# Antibody Fv design against a putative zinc-finger domain-containing protein

The target was a putative zinc-finger domain-containing protein from an Acidobacteriota bacterium, possibly a single domain of it.

Target sequence: MKSAIEHAPWQEAMDHSEAVRMQAAARYVLGELSPVLREEYEKHFFACAACAVDVQAVAAFVDNVREVLRHCASEKRRLRNF

Starting Fv, with each chain numbered sequentially: VH: EVQLVESGGGLVQPGGSLRLSCAASGFIFDSAPMHWVRQAPGKGLEWVAVINIRYGQTAYADSVKGRFTISADTSKNTAYLQMNSLRAEDTAVYYCARALSPYYRDLGYWGQGTLVTVSS VL: DIQMTQSPSSLSASVGDRVTITCRASQDIYLFLAWYQQKPGKAPKLLIYSADRLQSGVPSRFSGSGSGTDFTLTISSLQPEDFATYYCQQNLLATQTFGQGTKVEIK

Here is the predicted structure of the unmutated complex.
């Protein structure tokens, strides 16, 4: 549940729990956040170590998957040419 | 093709001020944070400051808080370091550097550095 | 602030040697560790990001390992161009910190 509480310096801990609940790190890395939510998350992410961990973990996973898919597409193309 | 070029270094007396510039090209300027890192002669690297250019968020090393201000001008693709109340221990080569991406905070791109000497 | 301690401060080695440099963080930094190479008169160059990921254009003889508080940079077979100073850096916090550096010299 979203609250209208103004706790700017400490909202990061509360915002991190909410971010985890909505899977914001994965959505952010995949480009699936709305412009408003992306801005809010990027501002939060700047100073939140827990969100930084989530983002880097998802980014590494996505990069690994992209490398696998790129390699498979390359091999399929080469095999087709034989 | 990412380029970062620092300028504005020179000789300044203790208590003085100096503004460093970092002209950037070859990337979308506000797509990743920009940093200043310094290196005193014969010493190691010391991180100084970061700016998230898109939103204006900043952070500073304790050694420079209250004296240094990092900023950026998106119309000029340039980041700045305003240095006030300079001390002898601020003598260093100052590098600007850019984070590798929005997701990896590692400093992937570096300028050549500009020398600041604080001496009577 | 997170303290970063490199070991050793300097070492001498011959071309072809296996070189290992360690870096210890004062608290858990997960995988938020970078390794940089710096040659005299030049800017640092990123070698390893996210603890073990090799930066583009960096030779495969460089590798990083570790997580949490203990990290290692390894050069499997030292080359003449690898004589430089190496720095680790934590970037978990917005306020980042470097290790003190390890100078690798030719024997």
């Amino acid at each position: 549940m979203k609250s209208a509480i103004e706790h700017a310096p400490w909202q990061e801990a509360m915002d991190h729990s909410e971010a985890v609940r909505m899977q914001a790190a994965a959505r952010y890395v995949l480009g699936e956040l709305s412009p408003v939510l992306r801005e809010e998350y990027e501002k939060h992410f700047f100073a939140c170590a827990a969100c930084a961990v989530d983002v880097q973990a998802v980014a590494a996973f996505v990069d690994n998957v992209r490398e696998v898919l790129r390699h498979c597409a390359s091999e399929k193309r080469r095999l087709r040419n034989f | 093709e990412v380029q970062l070029v620092e300028s504005g270094g020179g000789l300044v007396q203790p208590g003085g001020s100096l503004r460093l510039s970092c002209a950037a090209s070859g990337f979308i300027f506000d797509s990743a944070p920009m940093h200043w890192v310094r290196q005193a002669p014969g010493k190691g690297l010391e991180w100084v400051a970061v700016i998230n250019i898109r939103y204006g968020q900043t952070a500073y090393a304790d050694s420079v808080k209250g004296r240094f201000t990092i900023s950026a001008d998106t119309s000029k693709n340039t980041a700045y370091l305003q240095m006030n109340s300079l001390r002898a221990e601020d003598t260093a080569v100052y590098y600007c550097a850019r984070a590798l991406s929005p997701y990896y905070r590692d400093l992937g791109y570096w300028g050549q550095g500009t020398l600041v000497t604080v001496s009577s | 602030d997170i303290q970063m301690t490199q070991s050793p401060s300097s070492l001498s080695a011959s071309v072809g040697d296996r070189v290992t440099i360690t870096c210890r963080a004062s608290q858990d930094i997960y995988l938020f560790l970078a390794w940089y190479q710096q040659k005299p008169g030049k800017a640092p160059k990123l070698l390893i990001y996210s603890a073990d990921r090799l930066q583009s254009g960096v030779p495969s003889r460089f590798s990083g390992s570790g997580s949490g508080t203990d990290f290692t940079l390894t050069i499997s077979s030292l080359q003449p161009e690898d004589f430089a100073t190496y720095y680790c850096q934590q970037n978990l916090l917005a306020t980042q910190t470097f290790g003190q550096g390890t100078k690798v010299e030719i024997k």

All structures and binding effects described here were computed, and only experiments could confirm them.

## The loops around target E42 and F46

The first step, heavy Y55W in CDR-H2, left predicted affinity about the same as that of the starting design, which remained the reference. Like tyrosine, tryptophan lay against target E39, E42 and K43 and hydrogen-bonded to E42. The larger ring reached nothing new.

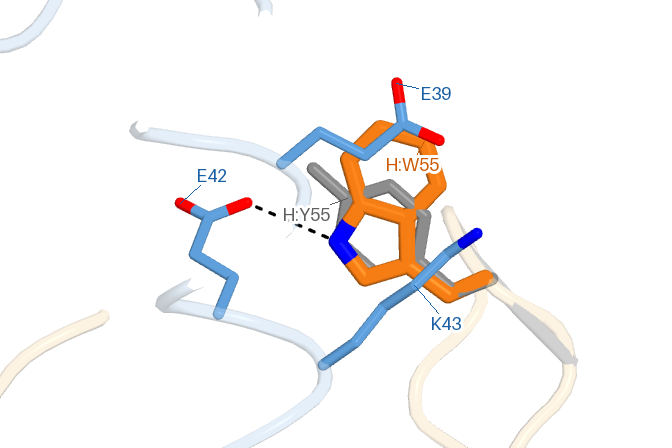
Heavy Y55W beside target E39, E42 and K43, with the old side chain gray, the new one orange and target residues blue. Only one of the repeated predictions is pictured each time, with dashes for its possible hydrogen bonds; the text goes by what most predictions agree on, which may be fewer bonds.

Light A94T, in CDR-L3, was expected to enhance affinity and became part of the reference. Alanine had only grazed target F46, whereas threonine packed against it and hydrogen-bonded to its backbone. A small, branched side chain with a hydroxyl can do both jobs, and the closer fit probably explained the gain.

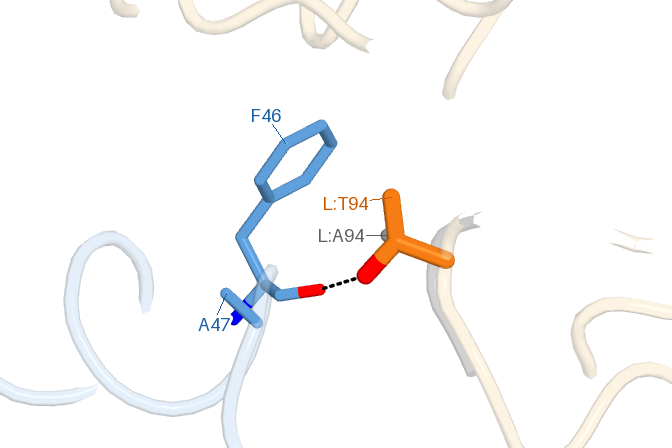
Light A94T with target F46 and A47.

Heavy P33L, in CDR-H1, was predicted to be harmless but no improvement, so it was not kept. Proline had no stable contact with the target, while leucine reached target F46. That ring was already flanked by heavy V50, N52 and Q57 and light T94, so another neighbor may have had little to add.

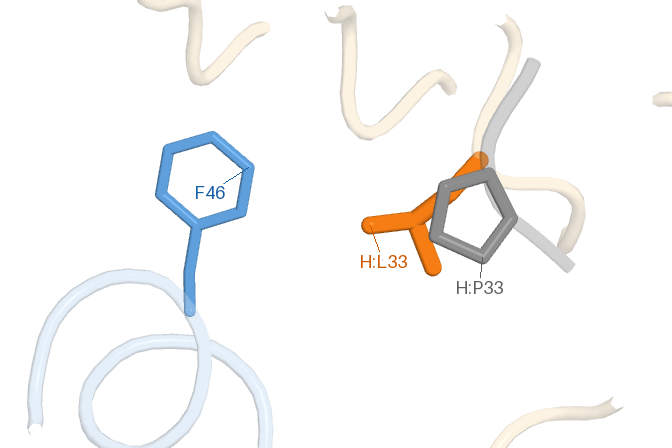
Heavy P33L next to target F46.

With heavy Q57Y, in CDR-H2, predicted affinity decreased sharply, and glutamine stayed. Both residues packed against target K43 and F46, but only glutamine hydrogen-bonded to the K43 backbone. The changes spread along the loop: heavy R54 lost its salt bridge to target E42, and heavy Y55 lost its hydrogen bond to E42 and its packing on K43. A new bond from heavy N52 to E42 did not compensate. The bulky ring probably disturbed a polar network that the slimmer amide had supported.

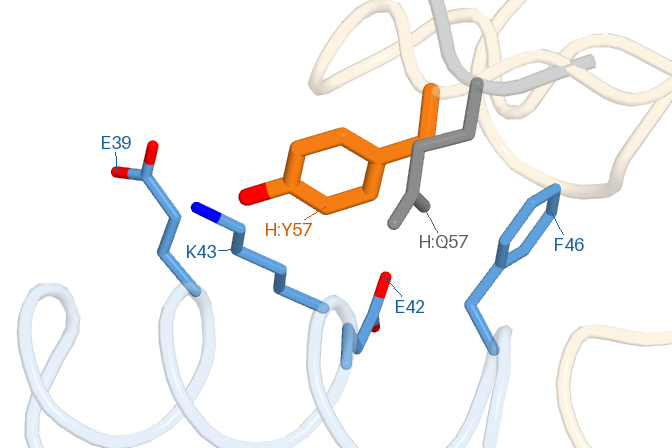
Heavy Q57Y among target E39, E42, K43 and F46.

## Target Q56 and the rim of the F46 patch

The replacement light L31T, in CDR-L1, made no real difference to predicted binding and was set aside. Threonine retained the hydrogen bond from this position's backbone to target Q56 and added a side-chain bond to the same residue. An extra hydrogen bond can bring little when its partners must give up water to form it, which may have applied here.

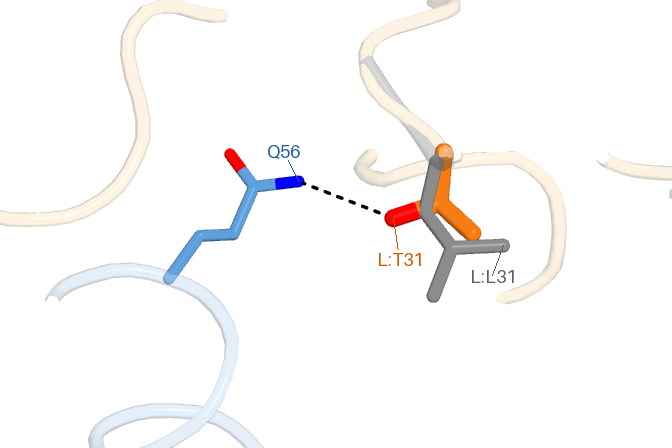
Light L31T beside target Q56.

Light T94P was predicted to bind about as well as the reference, which kept threonine. Proline gave up the hydrogen bond to the target F46 backbone but packed against both F46 and A47. The bond therefore seemed dispensable if a compact side chain filled the space more fully than alanine had.

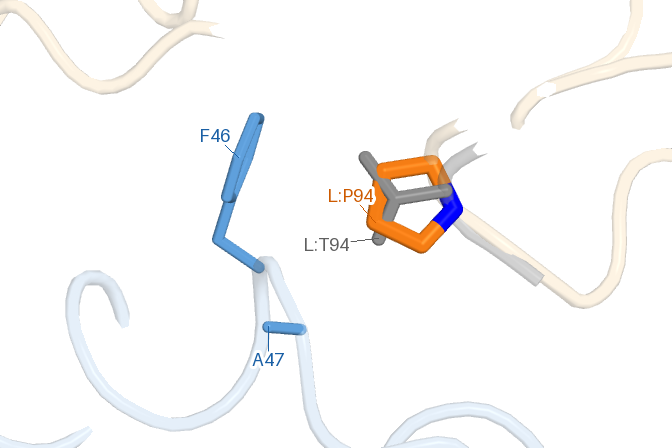
Light T94P with target F46 and A47.

For heavy N52E, in CDR-H2, predicted affinity held steady, and the replacement was not adopted. Glutamate rested against target F46 as asparagine had, and the added negative charge gained no partner.

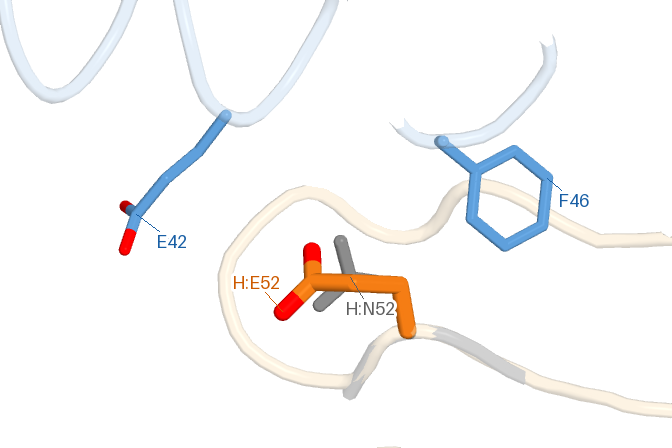
Heavy N52E near target E42 and F46.

Heavy N52S was likewise predicted to be neutral and was dropped. The shorter serine still touched target F46. With asparagine, glutamate and serine performing alike, the position appeared tolerant of size and charge, at least among polar residues.

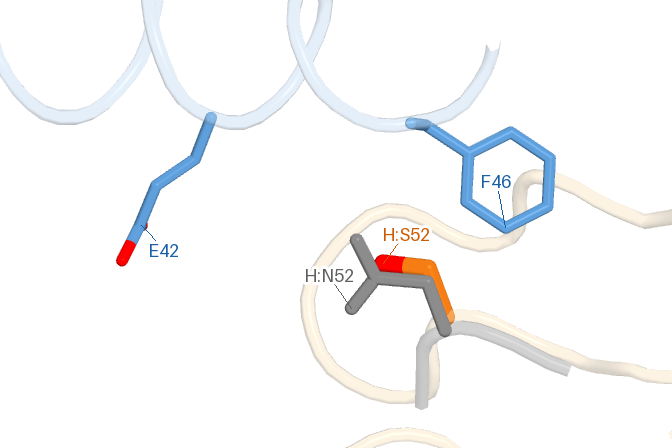
Heavy N52S near target E42 and F46.

Heavy Y55T was expected neither to enhance nor to reduce affinity, and tyrosine remained. Threonine still packed on target E42 and K43, but lost the contact with E39 and the hydrogen bond to E42. Elsewhere, heavy A59 came against target F46, and heavy R105 lost a hydrogen bond to the F46 backbone. Together with the tryptophan result, this suggested that the position did not need an aromatic ring.

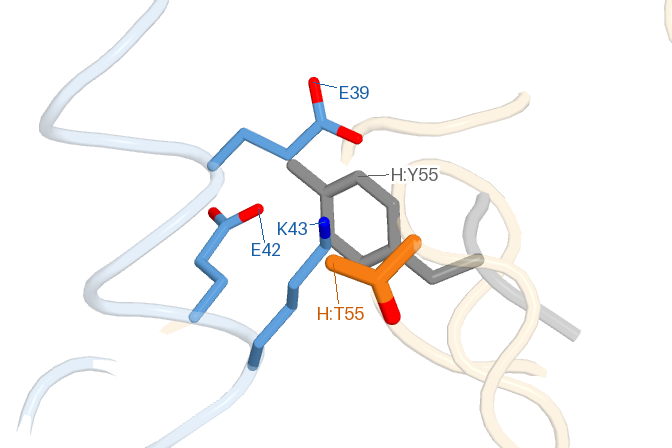
Heavy Y55T beside target E39, E42 and K43.

## CDR-H3 and CDR-L1 along the helix bearing target Q56

Heavy Y104R, in CDR-H3, was predicted to be harmful and was rejected. Tyrosine had lain across target Q56 and A59, hydrogen-bonding to D63 and the backbone of A60. Arginine might have been expected to pair with D63, but it made no lasting target contact, and neighboring heavy Y103 lost touch with target V29. A rigid ring with a polar tip apparently suited this helical surface better than a flexible, charged chain.

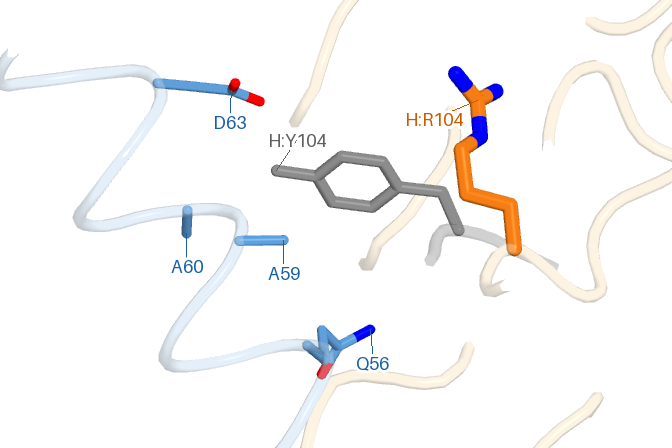
Heavy Y104R with target Q56, A59, A60 and D63.

Predicted affinity increased with light F32M, in CDR-L1, which joined light A94T in the reference. Methionine covered the same target residues as phenylalanine: A52, V53 and Q56. The new contacts came from other positions, with heavy R105 packing against target A52 and light S50 against target Q56. Removing the rigid ring may have let those residues settle closer to the helix.

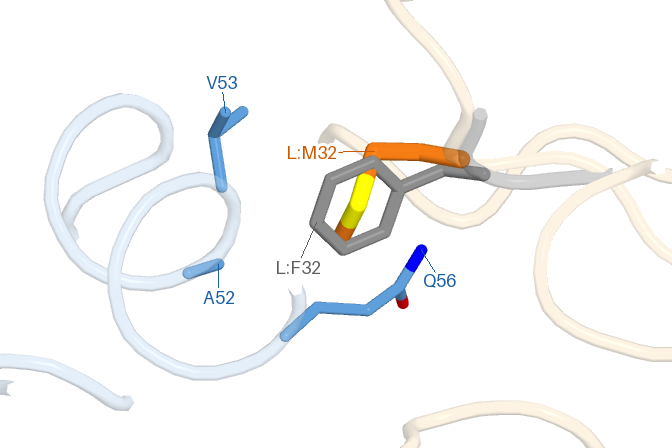
Light F32M against target A52, V53 and Q56.

Light Y30G, in the same loop, was predicted to bind far worse and was discarded. Tyrosine had packed against target V53. With glycine the binding pose shifted, leaving this position only brushing target M22 and L37, and light S50 no longer packed on target Q56. The tyrosine may have helped hold the Fv in place, although glycine's backbone flexibility could also have unsettled the loop.

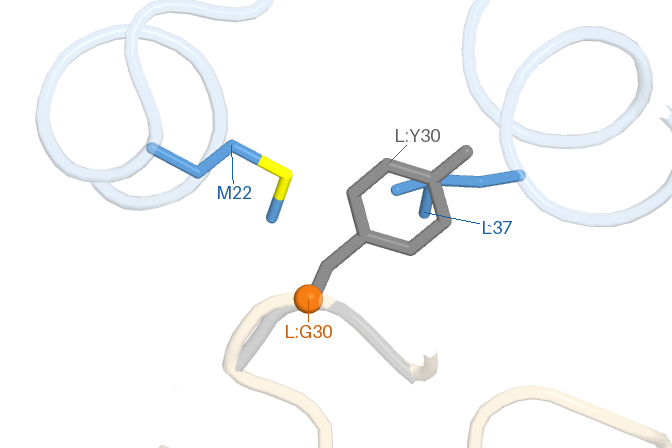
Light Y30G with target M22 and L37, the old binder overlaid on the new pose.

Heavy R105Y, in CDR-H3, was expected to reduce affinity greatly, so arginine stayed. It had hydrogen-bonded to the backbones of target F45 and F46 and packed against A52, and of these tyrosine kept only the F45 bond. Heavy Y103 gained packing on target F45 and a bond from its backbone to target Q56, but lost target V29. The bonds from heavy Y104 to the target A60 backbone and from the light L31 backbone to target Q56 also disappeared. Arginine can offer several hydrogen-bond donors to backbone carbonyls, yet the F46 bond had been lost without penalty in heavy Y55T. The wider rearrangement was thus the likelier cause.

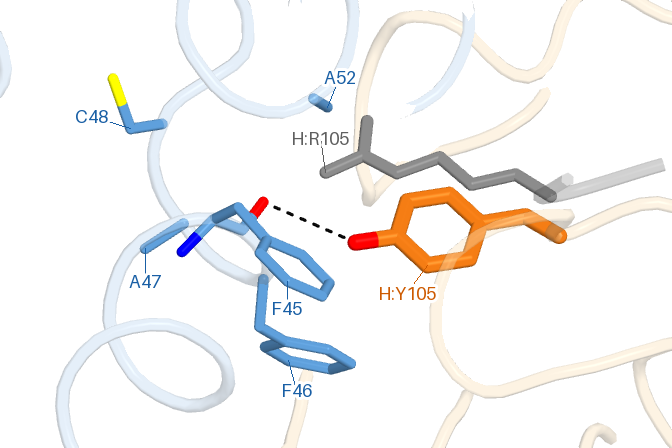
Heavy R105Y among target F45, F46, A47, C48 and A52.

## Side chains facing target A49, F46, E42 and V53

Light L93F, in CDR-L3, had no clear effect on predicted affinity and was not carried forward. Leucine had scarcely reached target A49, whereas phenylalanine packed against it. That small side chain, already contacted by light L92, probably offered little more surface to bury.

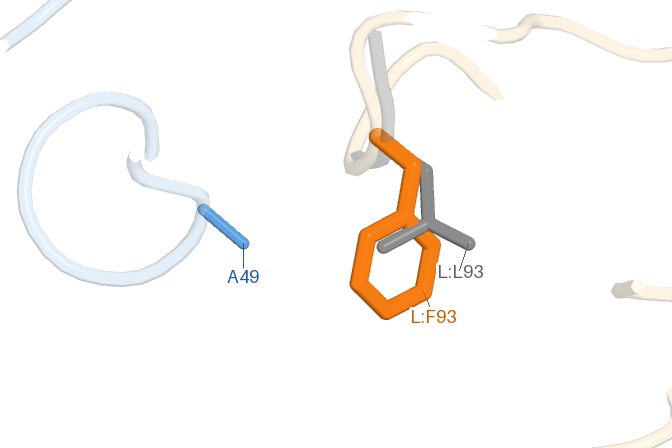
Light L93F beside target A49.

Light T94P, now made on the reference containing light M32, was again predicted to be harmless without being helpful, and threonine was retained. Proline once more traded the hydrogen bond to the target F46 backbone for packing that extended to A47. Heavy R105 also lost its contact with target A52, which suggested that this contact alone did not explain the predicted benefit of light F32M.

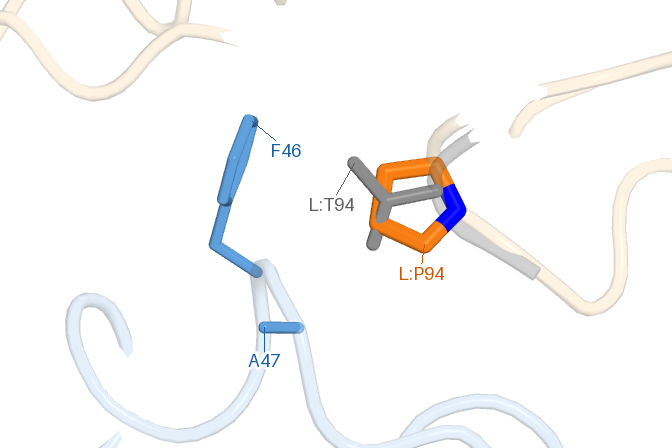
Light T94P against target F46 and A47.

Predicted binding was essentially unchanged by heavy R54K, in CDR-H2, and the reference kept arginine. Lysine preserved the salt bridge to target E42 and avoided arginine's close approach to the like-charged target R38. That repulsion was presumably mild, and either basic residue served.

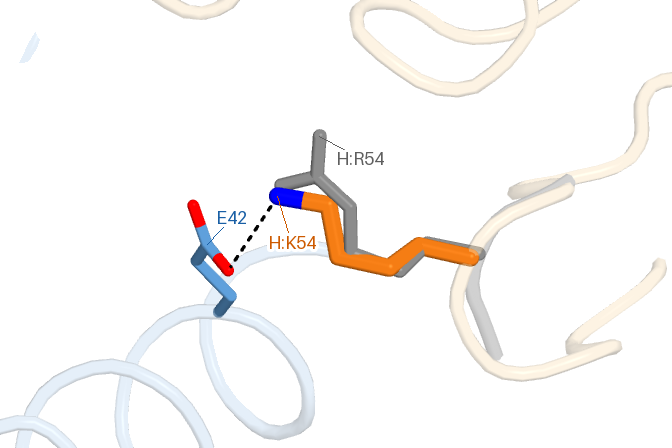
Heavy R54K with target E42.

Light M32L was predicted to bind on a par with the reference, so methionine stayed. Leucine packed against the same target residues, A52, V53 and Q56. The earlier gain thus seemed to come from having a nonaromatic hydrophobic side chain here, with no special need for sulfur.

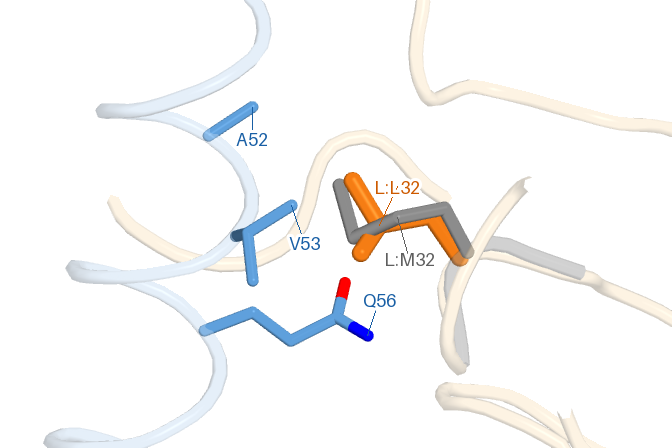
Light M32L against target A52, V53 and Q56.

## The interface as a whole

The best design carried light A94T and light F32M, with the heavy chain unchanged. It was predicted to bind far better than the starting design, and its interface was modelled with confidence.

Final Fv: VH: EVQLVESGGGLVQPGGSLRLSCAASGFIFDSAPMHWVRQAPGKGLEWVAVINIRYGQTAYADSVKGRFTISADTSKNTAYLQMNSLRAEDTAVYYCARALSPYYRDLGYWGQGTLVTVSS VL: DIQMTQSPSSLSASVGDRVTITCRASQDIYLMLAWYQQKPGKAPKLLIYSADRLQSGVPSRFSGSGSGTDFTLTISSLQPEDFATYYCQQNLLTTQTFGQGTKVEIK

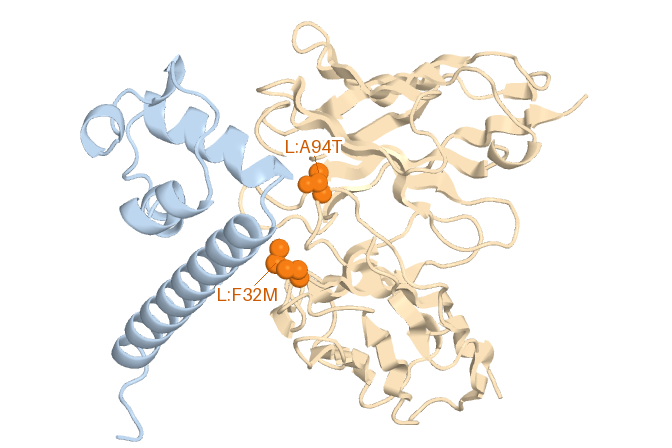
The whole final complex, with the target pale blue, the binder pale orange and side chains that differ from the start as orange spheres.

Against this target, the predictions favored close packing in two places. Around target F46, they preferred a compact threonine or proline at light 94 over alanine. Against target A52, V53 and Q56, they preferred methionine or leucine at light 32 over phenylalanine.

They also favored keeping the residues that appeared to carry the interface: glutamine at heavy 57 for the target K43 backbone, tyrosine at heavy 104 for the surface from target Q56 to D63, arginine at heavy 105 for the target F45 and F46 backbones, and tyrosine at light 30 for target V53. Each was tested with only one alternative. Heavy Y103, on target Y28, V29, V55 and A59, and light R53, on target A60, D63 and N64, also contributed contacts but were never varied.

Heavy 33, 52 and 55 and light 31 and 93 tolerated the replacements tried, and heavy 54 accepted either basic residue opposite target E42. An added contact alone was often not enough to raise predicted affinity. The changes to avoid were tyrosine at heavy 57 or 105, arginine at heavy 104 and glycine at light 30, each of which also cost contacts beyond its own position.